# Mutating a minibinder against a bacterial IS200/IS605 family transposase

Target transposase: MSSHVFHEIYLHLNWHTKDNSPLITPRLEPAIHGFLRDRCRQTKGVYFHGIGGTENHVHLAINIEPHVTISDLIGELKGACSHEINQQQRMKALEWQRGYGVVSFGTKQLPWVQEYIANQKQHHAAGRVFDRLERTEFDEEEKAG

Starting binder, 63 residues: QLTERERRIERAFREFQEKQKELKDEFEKKVEKTDDEEEKFEAMDELLEQLEKLFNEYQRKIR

Predicted complex (target, then binder):
Amino acid sequence: MSSHVFHEIYLHLNWHTKDNSPLITPRLEPAIHGFLRDRCRQTKGVYFHGIGGTENHVHLAINIEPHVTISDLIGELKGACSHEINQQQRMKALEWQRGYGVVSFGTKQLPWVQEYIANQKQHHAAGRVFDRLERTEFDEEEKAG
Amino acid sequence: QLTERERRIERAFREFQEKQKELKDEFEKKVEKTDDEEEKFEAMDELLEQLEKLFNEYQRKIR
């Protein structure tokens, strides 16, 4: 595997809560975002660059090595996150919708992607969103969480 | 030295990188030709669509 090519796979990922329910409350958000960040940092071949979102969806910026399968990664992240949060809350507090969005970008675009996801609530409140970074599609290869 | 799976992933990744560069170069040319913010937005939307399709093709090749 050539090492000089790994740094060019930067991804913006997004996914939603079940039925767009506002399950990511201000109280839960730090735990949800923190879990996802930490799990990315613990996953070989995955490099965390930012997380954000609103009450009903998540945006994640990462860099990956070429052999990482995104459908597997997202399924694992979603499943592990909801399991941990629900265990801590002793109830079904978090449930994800099947499907996700993925868009690749280059190193030069990372700062503006990081800004976009860090200020998600402001962008949505002002109607300044990119449809392609907000849409999701069903992927049959995604593991059920 | 490399396994067949690793060679397949490397070929798929090189193709992905080459096409990604082409799409970004085309985008930069479009943006340089205009001061119209609507045209810049449309060019970005087109690029994002193309990159999404390209990455999905790449993912299918490495599965």
């Amino acid at each position: 595997m050539s090492s000089h090519v790994f740094h060019e796979i930067y991804l913006h990922l997004n996914w939603h809560t079940k039925d767009n329910s506002p399950l990511i409350t201000p109280r839960l958000e730090p735990a949800i975002h923190g879990f996802l960040r930490d799990r990315c940092r613990q996953t070989k071949g995955v490099y965390f660059h930012g997380i954000g979102g609103t009450e009903n969806h998540v945006h994640l910026a990462i860099n990956i090595e070429p052999h990482v399968t995104i459908s597997d990664l997202i399924g694992e992240l979603k499943g592990a996150c909801s399991h941990e949060i629900n265990q801590q809350q002793r109830m079904k507090a978090l449930e994800w919708q099947r499907g996700y969005g993925v868009v690749s970008f280059g190193t030069k675009q990372l700062p503006w992607v990081q800004e976009y996801i860090a200020n998600q609530k402001q962008h949505h409140a002002a109607g300044r969103v990119f449809d392609r970074l907000e849409r999701t599609e069903f992927d049959e290869e995604e593991k059920a969480g | 030295q490399l396994t067949e799976r690793e060679r397949r992933i490397e070929r798929a990744f090189r193709e992905f990188q080459e096409k990604q560069k082409e799409l970004k170069d085309e985008f930069e040319k479009k943006v340089e030709k205009t001061d119209d913010e609507e045209e810049k937005f449309e060019a970005m939307d087109e690029l994002l669509e193309q990159l999404e399709k390209l990455f999905n093709e790449y993912q299918r090749k490495i599965r």

The binder's two helices meet a site that includes hydrophobic strand residues (target Ile9, Leu11, Ile64, Val102, Val103), a loop carrying target Pro66 and His67, and a region around target Trp112, Phe130 and Arg132. All structures and shifts in binding described here are computed, and none has been measured.

Each candidate is made from the template, the best design so far, and compared with it. Mutations always refer to the binder.

## Candidate 1: I9H, Q17H, M44F, Y58F

What do two histidines in helix 1 and two phenylalanines in helix 2 do?

Result: Predicted affinity falls sharply, and the template stays. In the template, binder Ile9 rests on target Pro66 and His67, binder Met44 lies against target Trp112 and Phe130, and binder Tyr58 hydrogen-bonds to the backbone of target Pro66. The candidate cannot be placed reliably. Phenylalanine lacks the hydroxyl for that bond, but any of the four mutations could contribute.

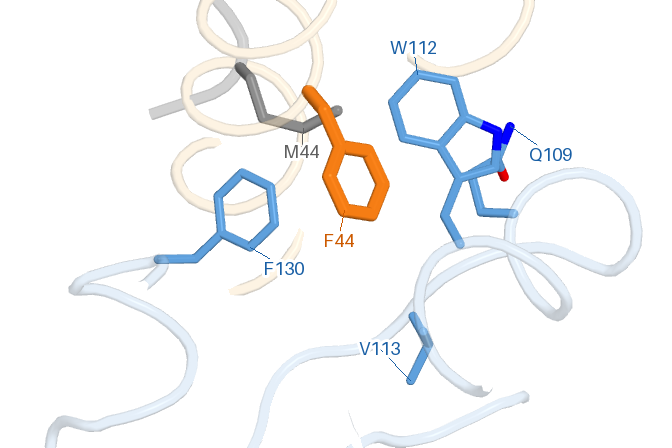
M44F with target Gln109, Trp112, Val113 and Phe130, showing the old side chain in gray, the new in orange and target residues in blue. The close-ups each come from a single predicted structure, whose polar contacts are dashed; the text goes by what most predictions agree on, which may be fewer bonds.

## Candidate 2: F16Y

Does adding a hydroxyl to this helix 1 ring matter?

Result: The candidate ranks about the same and is not kept. Binder Phe16 only grazes target Ile9 and Ser104, whereas tyrosine hydrogen-bonds to that serine. Two losses may offset the bond: binder Met44 leaves target Trp112, and binder Phe55 leaves target Ser104.

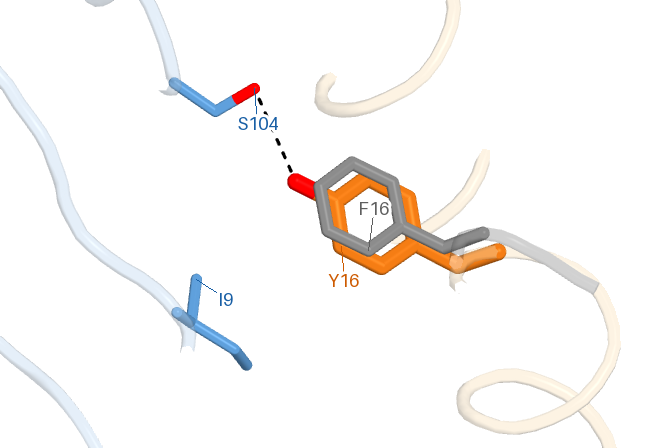
F16Y beside target Ile9 and Ser104.

## Candidate 3: D36S

What if the loop between the helices gives up a negative charge?

Result: The prediction is essentially level, so the template stands. Neither aspartate nor serine holds a lasting contact with the target. Binder Phe16 settles against target Ile9, with no evident benefit.

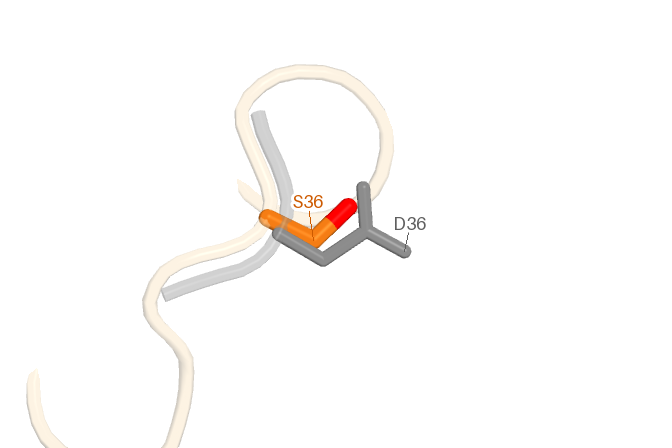
D36S, with the old binder laid onto the new pose and no target residue near enough to draw.

## Candidate 4: Y58V

How does a small, branched side chain fare in place of tyrosine late in helix 2?

Result: It ranks far worse and is discarded. Binder Tyr58 covers target Ile9 and Pro66 and bonds to the proline's backbone, while the valine variant yields no trustworthy complex. Valine has neither the reach nor the hydroxyl and suits helices less well, any of which may matter.

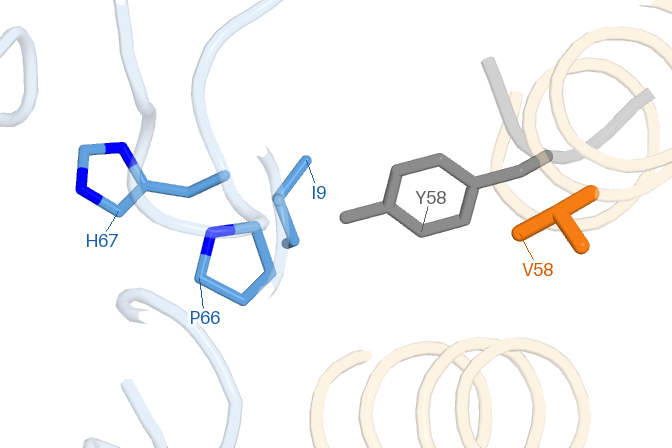
Y58V with target Ile9, Pro66 and His67.

## Candidate 5: L2F

What does an aromatic ring do at the binder's N-terminal end?

Result: Predicted affinity is about unchanged, and the template keeps leucine. Binder Leu2 merely brushes target Met1, and phenylalanine finds no regular partner, suggesting a peripheral position.

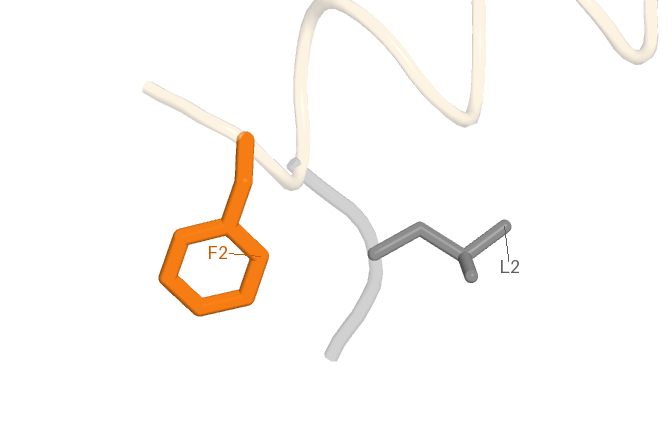
L2F, with the old binder overlaid on the new pose and no target residue within drawing range.

## Candidate 6: F41M

What follows when flexible methionine replaces a ring early in helix 2?

Result: The candidate comes out ahead in the prediction and becomes the template. Binder Phe41 leans on target Phe130, yet methionine makes no consistent contact, and binder Met44 loses target Trp112. The local contacts do not explain the gain. A new salt bridge from binder Glu52 to target Arg132 may contribute.

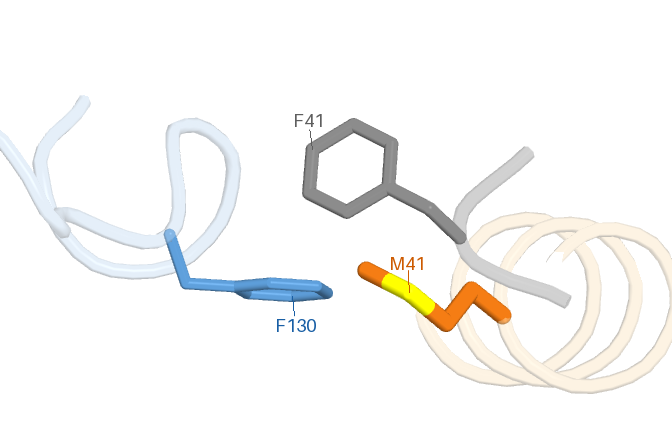
F41M next to target Phe130.

## Candidate 7: R5V, E6L, I9F, F55Y

How does a more hydrophobic start to helix 1 combine with an added hydroxyl in helix 2?

Result: The combination is far inferior by the score and is dropped. No dependable binding arrangement emerges. In the template, binder Arg5 and Glu6 contact little or nothing, and binder Ile9 meets the target's Pro66 loop. Binder Phe55 nestles among target Ile9, Leu11, Ile64, Ile70, Val102 and Ser104. Burying a hydroxyl in that largely nonpolar pocket could be costly, though F55Y is never tested alone.

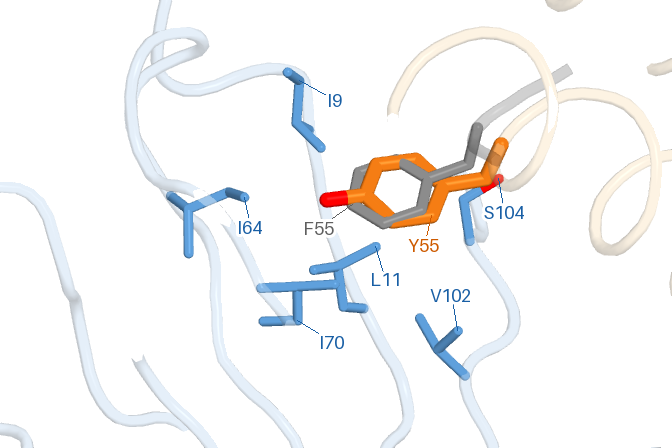
F55Y among target Ile9, Leu11, Ile64, Ile70, Val102 and Ser104.

## Candidate 8: E49I

What happens when a glutamate midway along helix 2 becomes hydrophobic?

Result: Predicted affinity falls, so glutamate stays for now. Binder Glu49 both lies against target Arg132 and pairs with its charge, while isoleucine keeps only the packing. Binder Asp45 also loses its salt bridge to that arginine, so weaker charge pairing is a plausible cause.

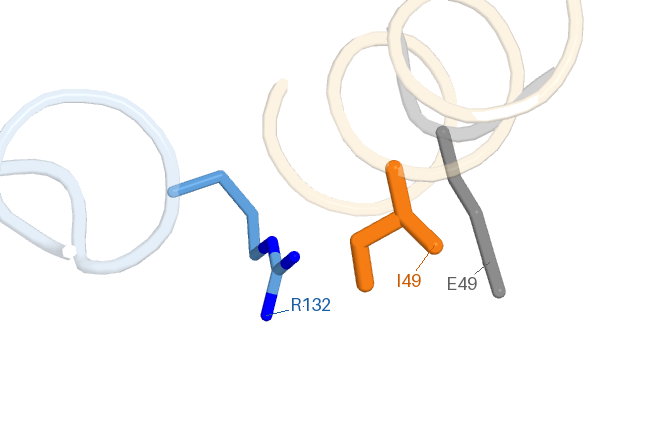
E49I beside target Arg132.

## Candidate 9: I9F, F16Y, E52Q, Y58V

What comes of two larger residues in helix 1, with an amide and a valine in helix 2?

Result: This candidate lands far behind in the prediction and is set aside. It has no credible docked structure. Glutamine cannot reproduce the salt bridge from binder Glu52 to target Arg132, and I9F adds bulk by target Pro66. On the earlier template, F16Y alone is neutral and Y58V alone is very damaging, so the valine may be enough to explain the drop.

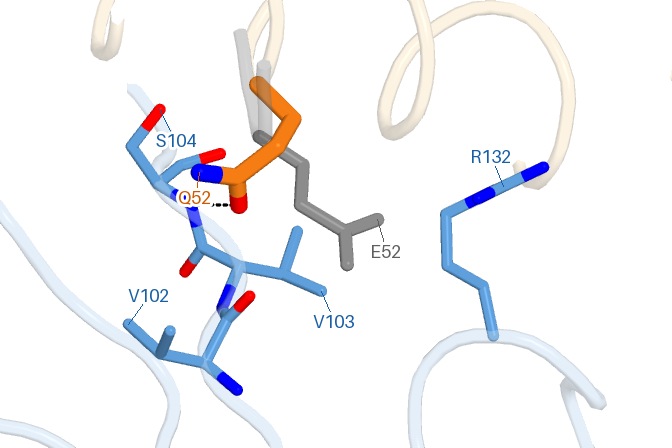
E52Q with target Val102, Val103, Ser104 and Arg132.

## Candidate 10: N56A, Y58N, I62L, R63M

How does the binder respond to a reworked C-terminal end?

Result: It ranks far worse, leaving the template in place. Binder Asn58 loses the tyrosine's hold on target Ile9 and Pro66. Binder Leu62 only skims target His67, where isoleucine packs, and binder Met63 gives up the arginine's contact with target Glu141. Binder Ala56 gains target Phe138. The loss at position 58 is a likely contributor, but it is not isolated here.

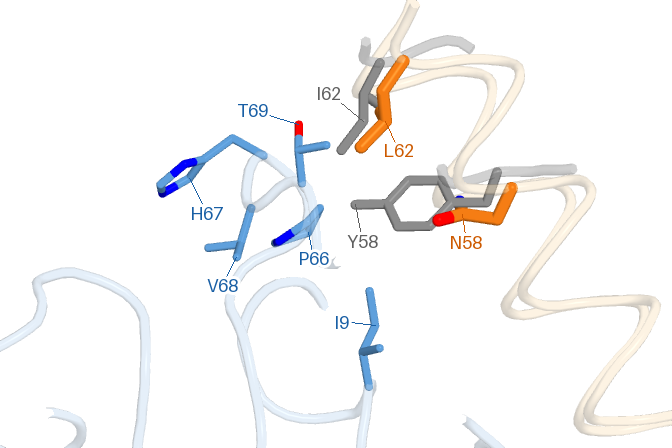
I62L and Y58N with target Ile9, Pro66, His67, Val68 and Thr69.

## Candidate 11: D45E

Does lengthening an acidic side chain in helix 2 by one carbon make a difference?

Result: The longer version is inferior by the score and is not adopted. Binder Asp45 holds target Arg132 through a salt bridge and a backbone hydrogen bond. Glutamate instead lies against target Phe130 and bonds to the backbone of target Asp131. The charge is the same, so geometry appears to matter.

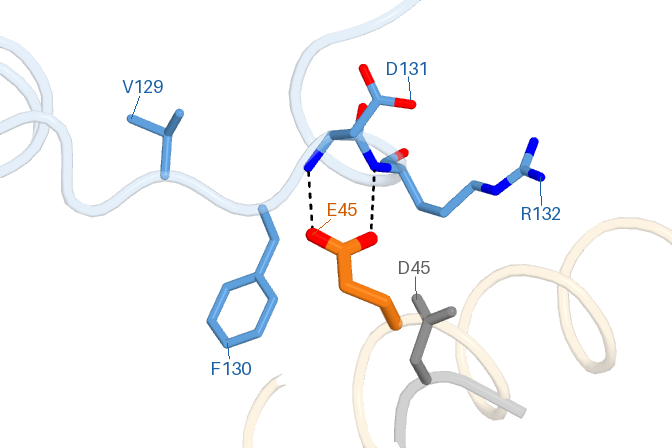
D45E with target Val129, Phe130, Asp131 and Arg132.

## Candidate 12: N56Q

What about the same extension of an amide further along helix 2?

Result: The candidate ranks worse, and asparagine remains. Binder Asn56 hardly reaches target Val102, whereas glutamine rests on target Phe138. Meanwhile binder Phe13 loses target His7, and binder Arg63 loses target Glu141. The new contact may come at the expense of the fit elsewhere.

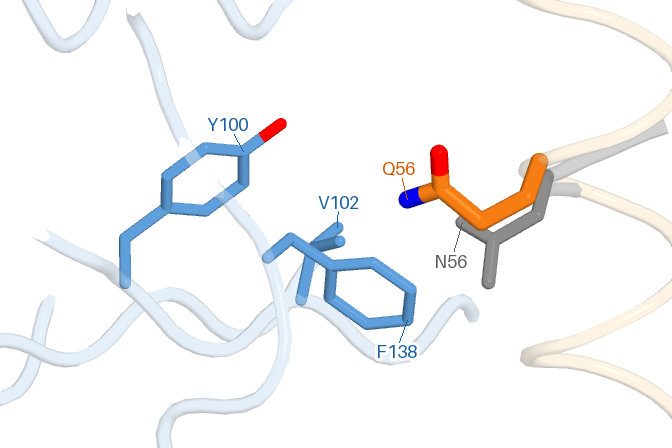
N56Q with target Tyr100, Val102 and Phe138.

## Candidate 13: L48M

What does an unbranched side chain do in place of leucine in the middle of helix 2?

Result: Predicted affinity rises sharply, making this the new template. Binder Leu48 touches target Val103, Phe130 and Arg132. Methionine keeps the first two and trades the arginine for target Phe105 and Trp112. Binder Met41 and Met44 now also reach that tryptophan. The flexible, sulfur-containing chain probably fits between the aromatic rings and lets its neighbors close in.

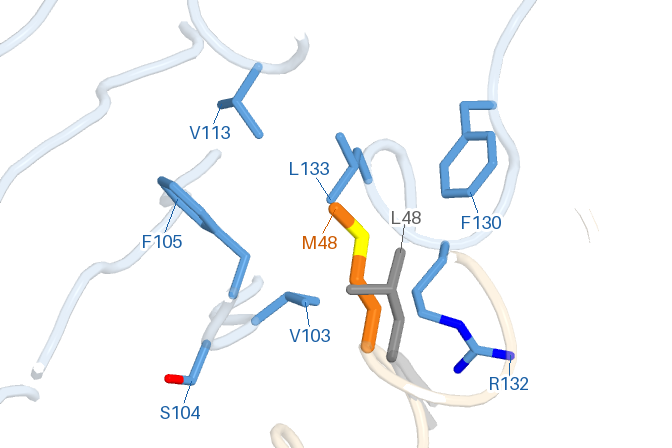
L48M with target residues including Val103, Phe105, Phe130 and Arg132.

## Candidate 14: F13Y

How is a hydroxyl received on this helix 1 ring?

Result: The candidate comes out far behind in the prediction, and phenylalanine is retained. Tyrosine preserves the packing against target Ile9 and Pro66 and adds a hydrogen bond to the backbone of target Glu8. However, binder Met44 loses target Trp112, binder Met48 loses target Phe105, and binder Asp45 loses its backbone bond with target Arg132. Accommodating the hydroxyl may shift helix 2 out of position.

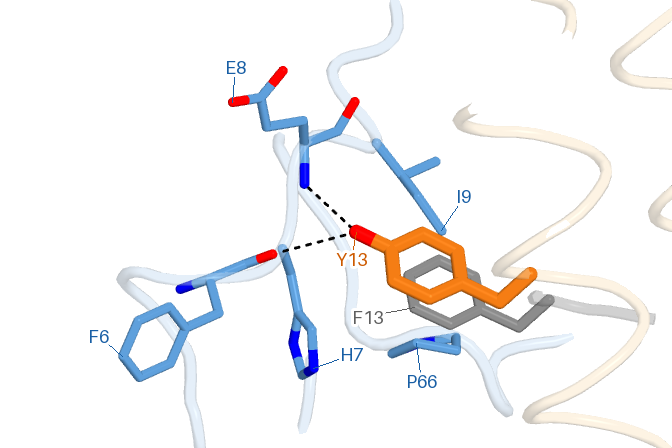
F13Y with target Phe6, His7, Glu8, Ile9 and Pro66.

## Candidate 15: I9V, E28D, E49G, E57S

What happens when two side chains shrink in each helix?

Result: The set is superior by the score, and all four mutations enter the template. Binder Val9 still meets target Pro66 and His67, and binder Asp28 keeps the salt bridge to target Lys108. Binder Gly49 gives up the bridge to target Arg132, while position 57 has no stable contact before or after. Binder Glu52 no longer sits near target Glu137, which may relieve repulsion, but no single mutation can be credited.

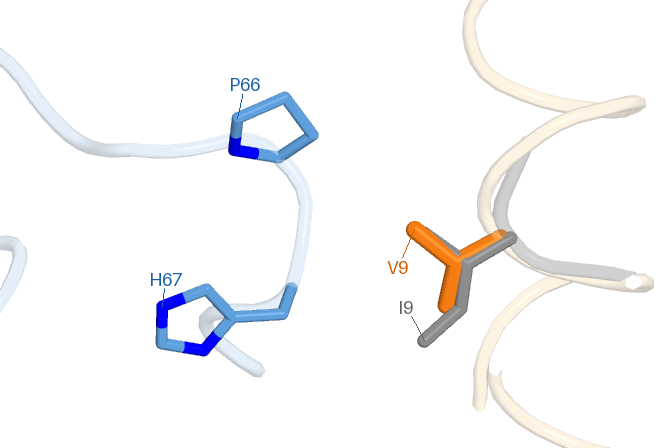
I9V beside target Pro66 and His67.

## Candidate 16: F13W, F16M, Q20L, R63K

How does reshaping one face of helix 1, along with a terminal lysine, play out?

Result: Predicted affinity falls steeply, and the template is unchanged. Binder Trp13 keeps target Pro66 but exchanges target His7 and Ile9 for Val5 and Phe6, a ring that binder Met16 also meets. Binder Leu20 touches target Ile9 but lacks glutamine's bond to the backbone of target Glu8. Binder position 63 moves from target Glu141 to Thr69. Binder Met41 and Met48 each lose an aromatic partner, suggesting that the disturbance spreads to helix 2.

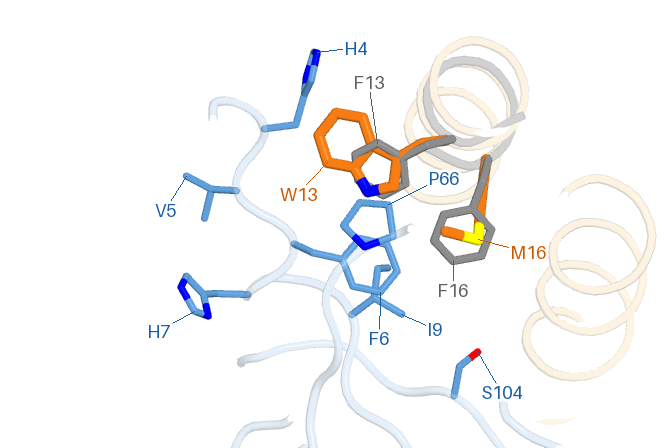
F13W and F16M with target residues including Val5, Phe6, His7, Ile9 and Pro66.

## The final design

Candidate 15 is the best overall and ranks far better than the start. It carries I9V, E28D, F41M, L48M, E49G and E57S.

Final binder: QLTERERRVERAFREFQEKQKELKDEFDKKVEKTDDEEEKMEAMDELMGQLEKLFNSYQRKIR

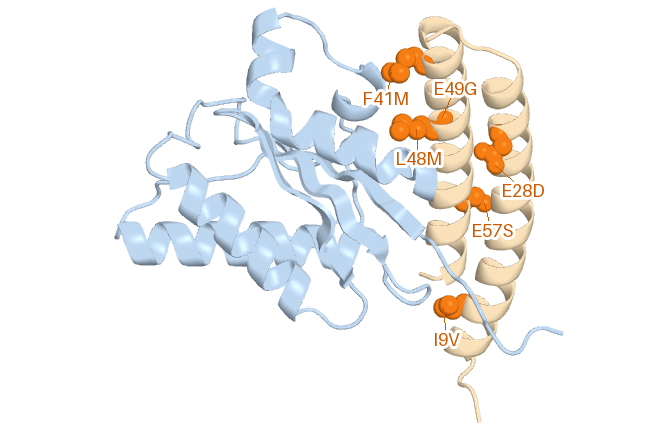
The final complex, with the target in pale blue, the binder in pale orange and side chains that differ from the start as orange spheres.

## What this target wants from a binder

The predictions favor aromatic residues around target Ile9: binder Phe55 in the hydrophobic pocket, binder Phe13 against target Pro66, and binder Tyr58 bonding to that proline's backbone. They also favor flexible methionines at binder positions 41, 44 and especially 48, gathered on target Trp112 and Phe130.

Polar contacts complete the modelled interface. Binder Asp45 and Glu52 pair with target Arg132, binder Asp28 with target Lys108, and binder Lys24 with target Glu8. Binder Arg5, Gln20 and Gln59 hydrogen-bond to the target's backbone.

The predictions disfavor valine at binder position 58, a hydroxyl at 13, and longer side chains at 45 and 56. Isoleucine at 49 also fares poorly, although glycine is accepted alongside other mutations, so that salt bridge seems dispensable. An added hydrogen bond or packing contact is best judged together with what the rest of the interface loses.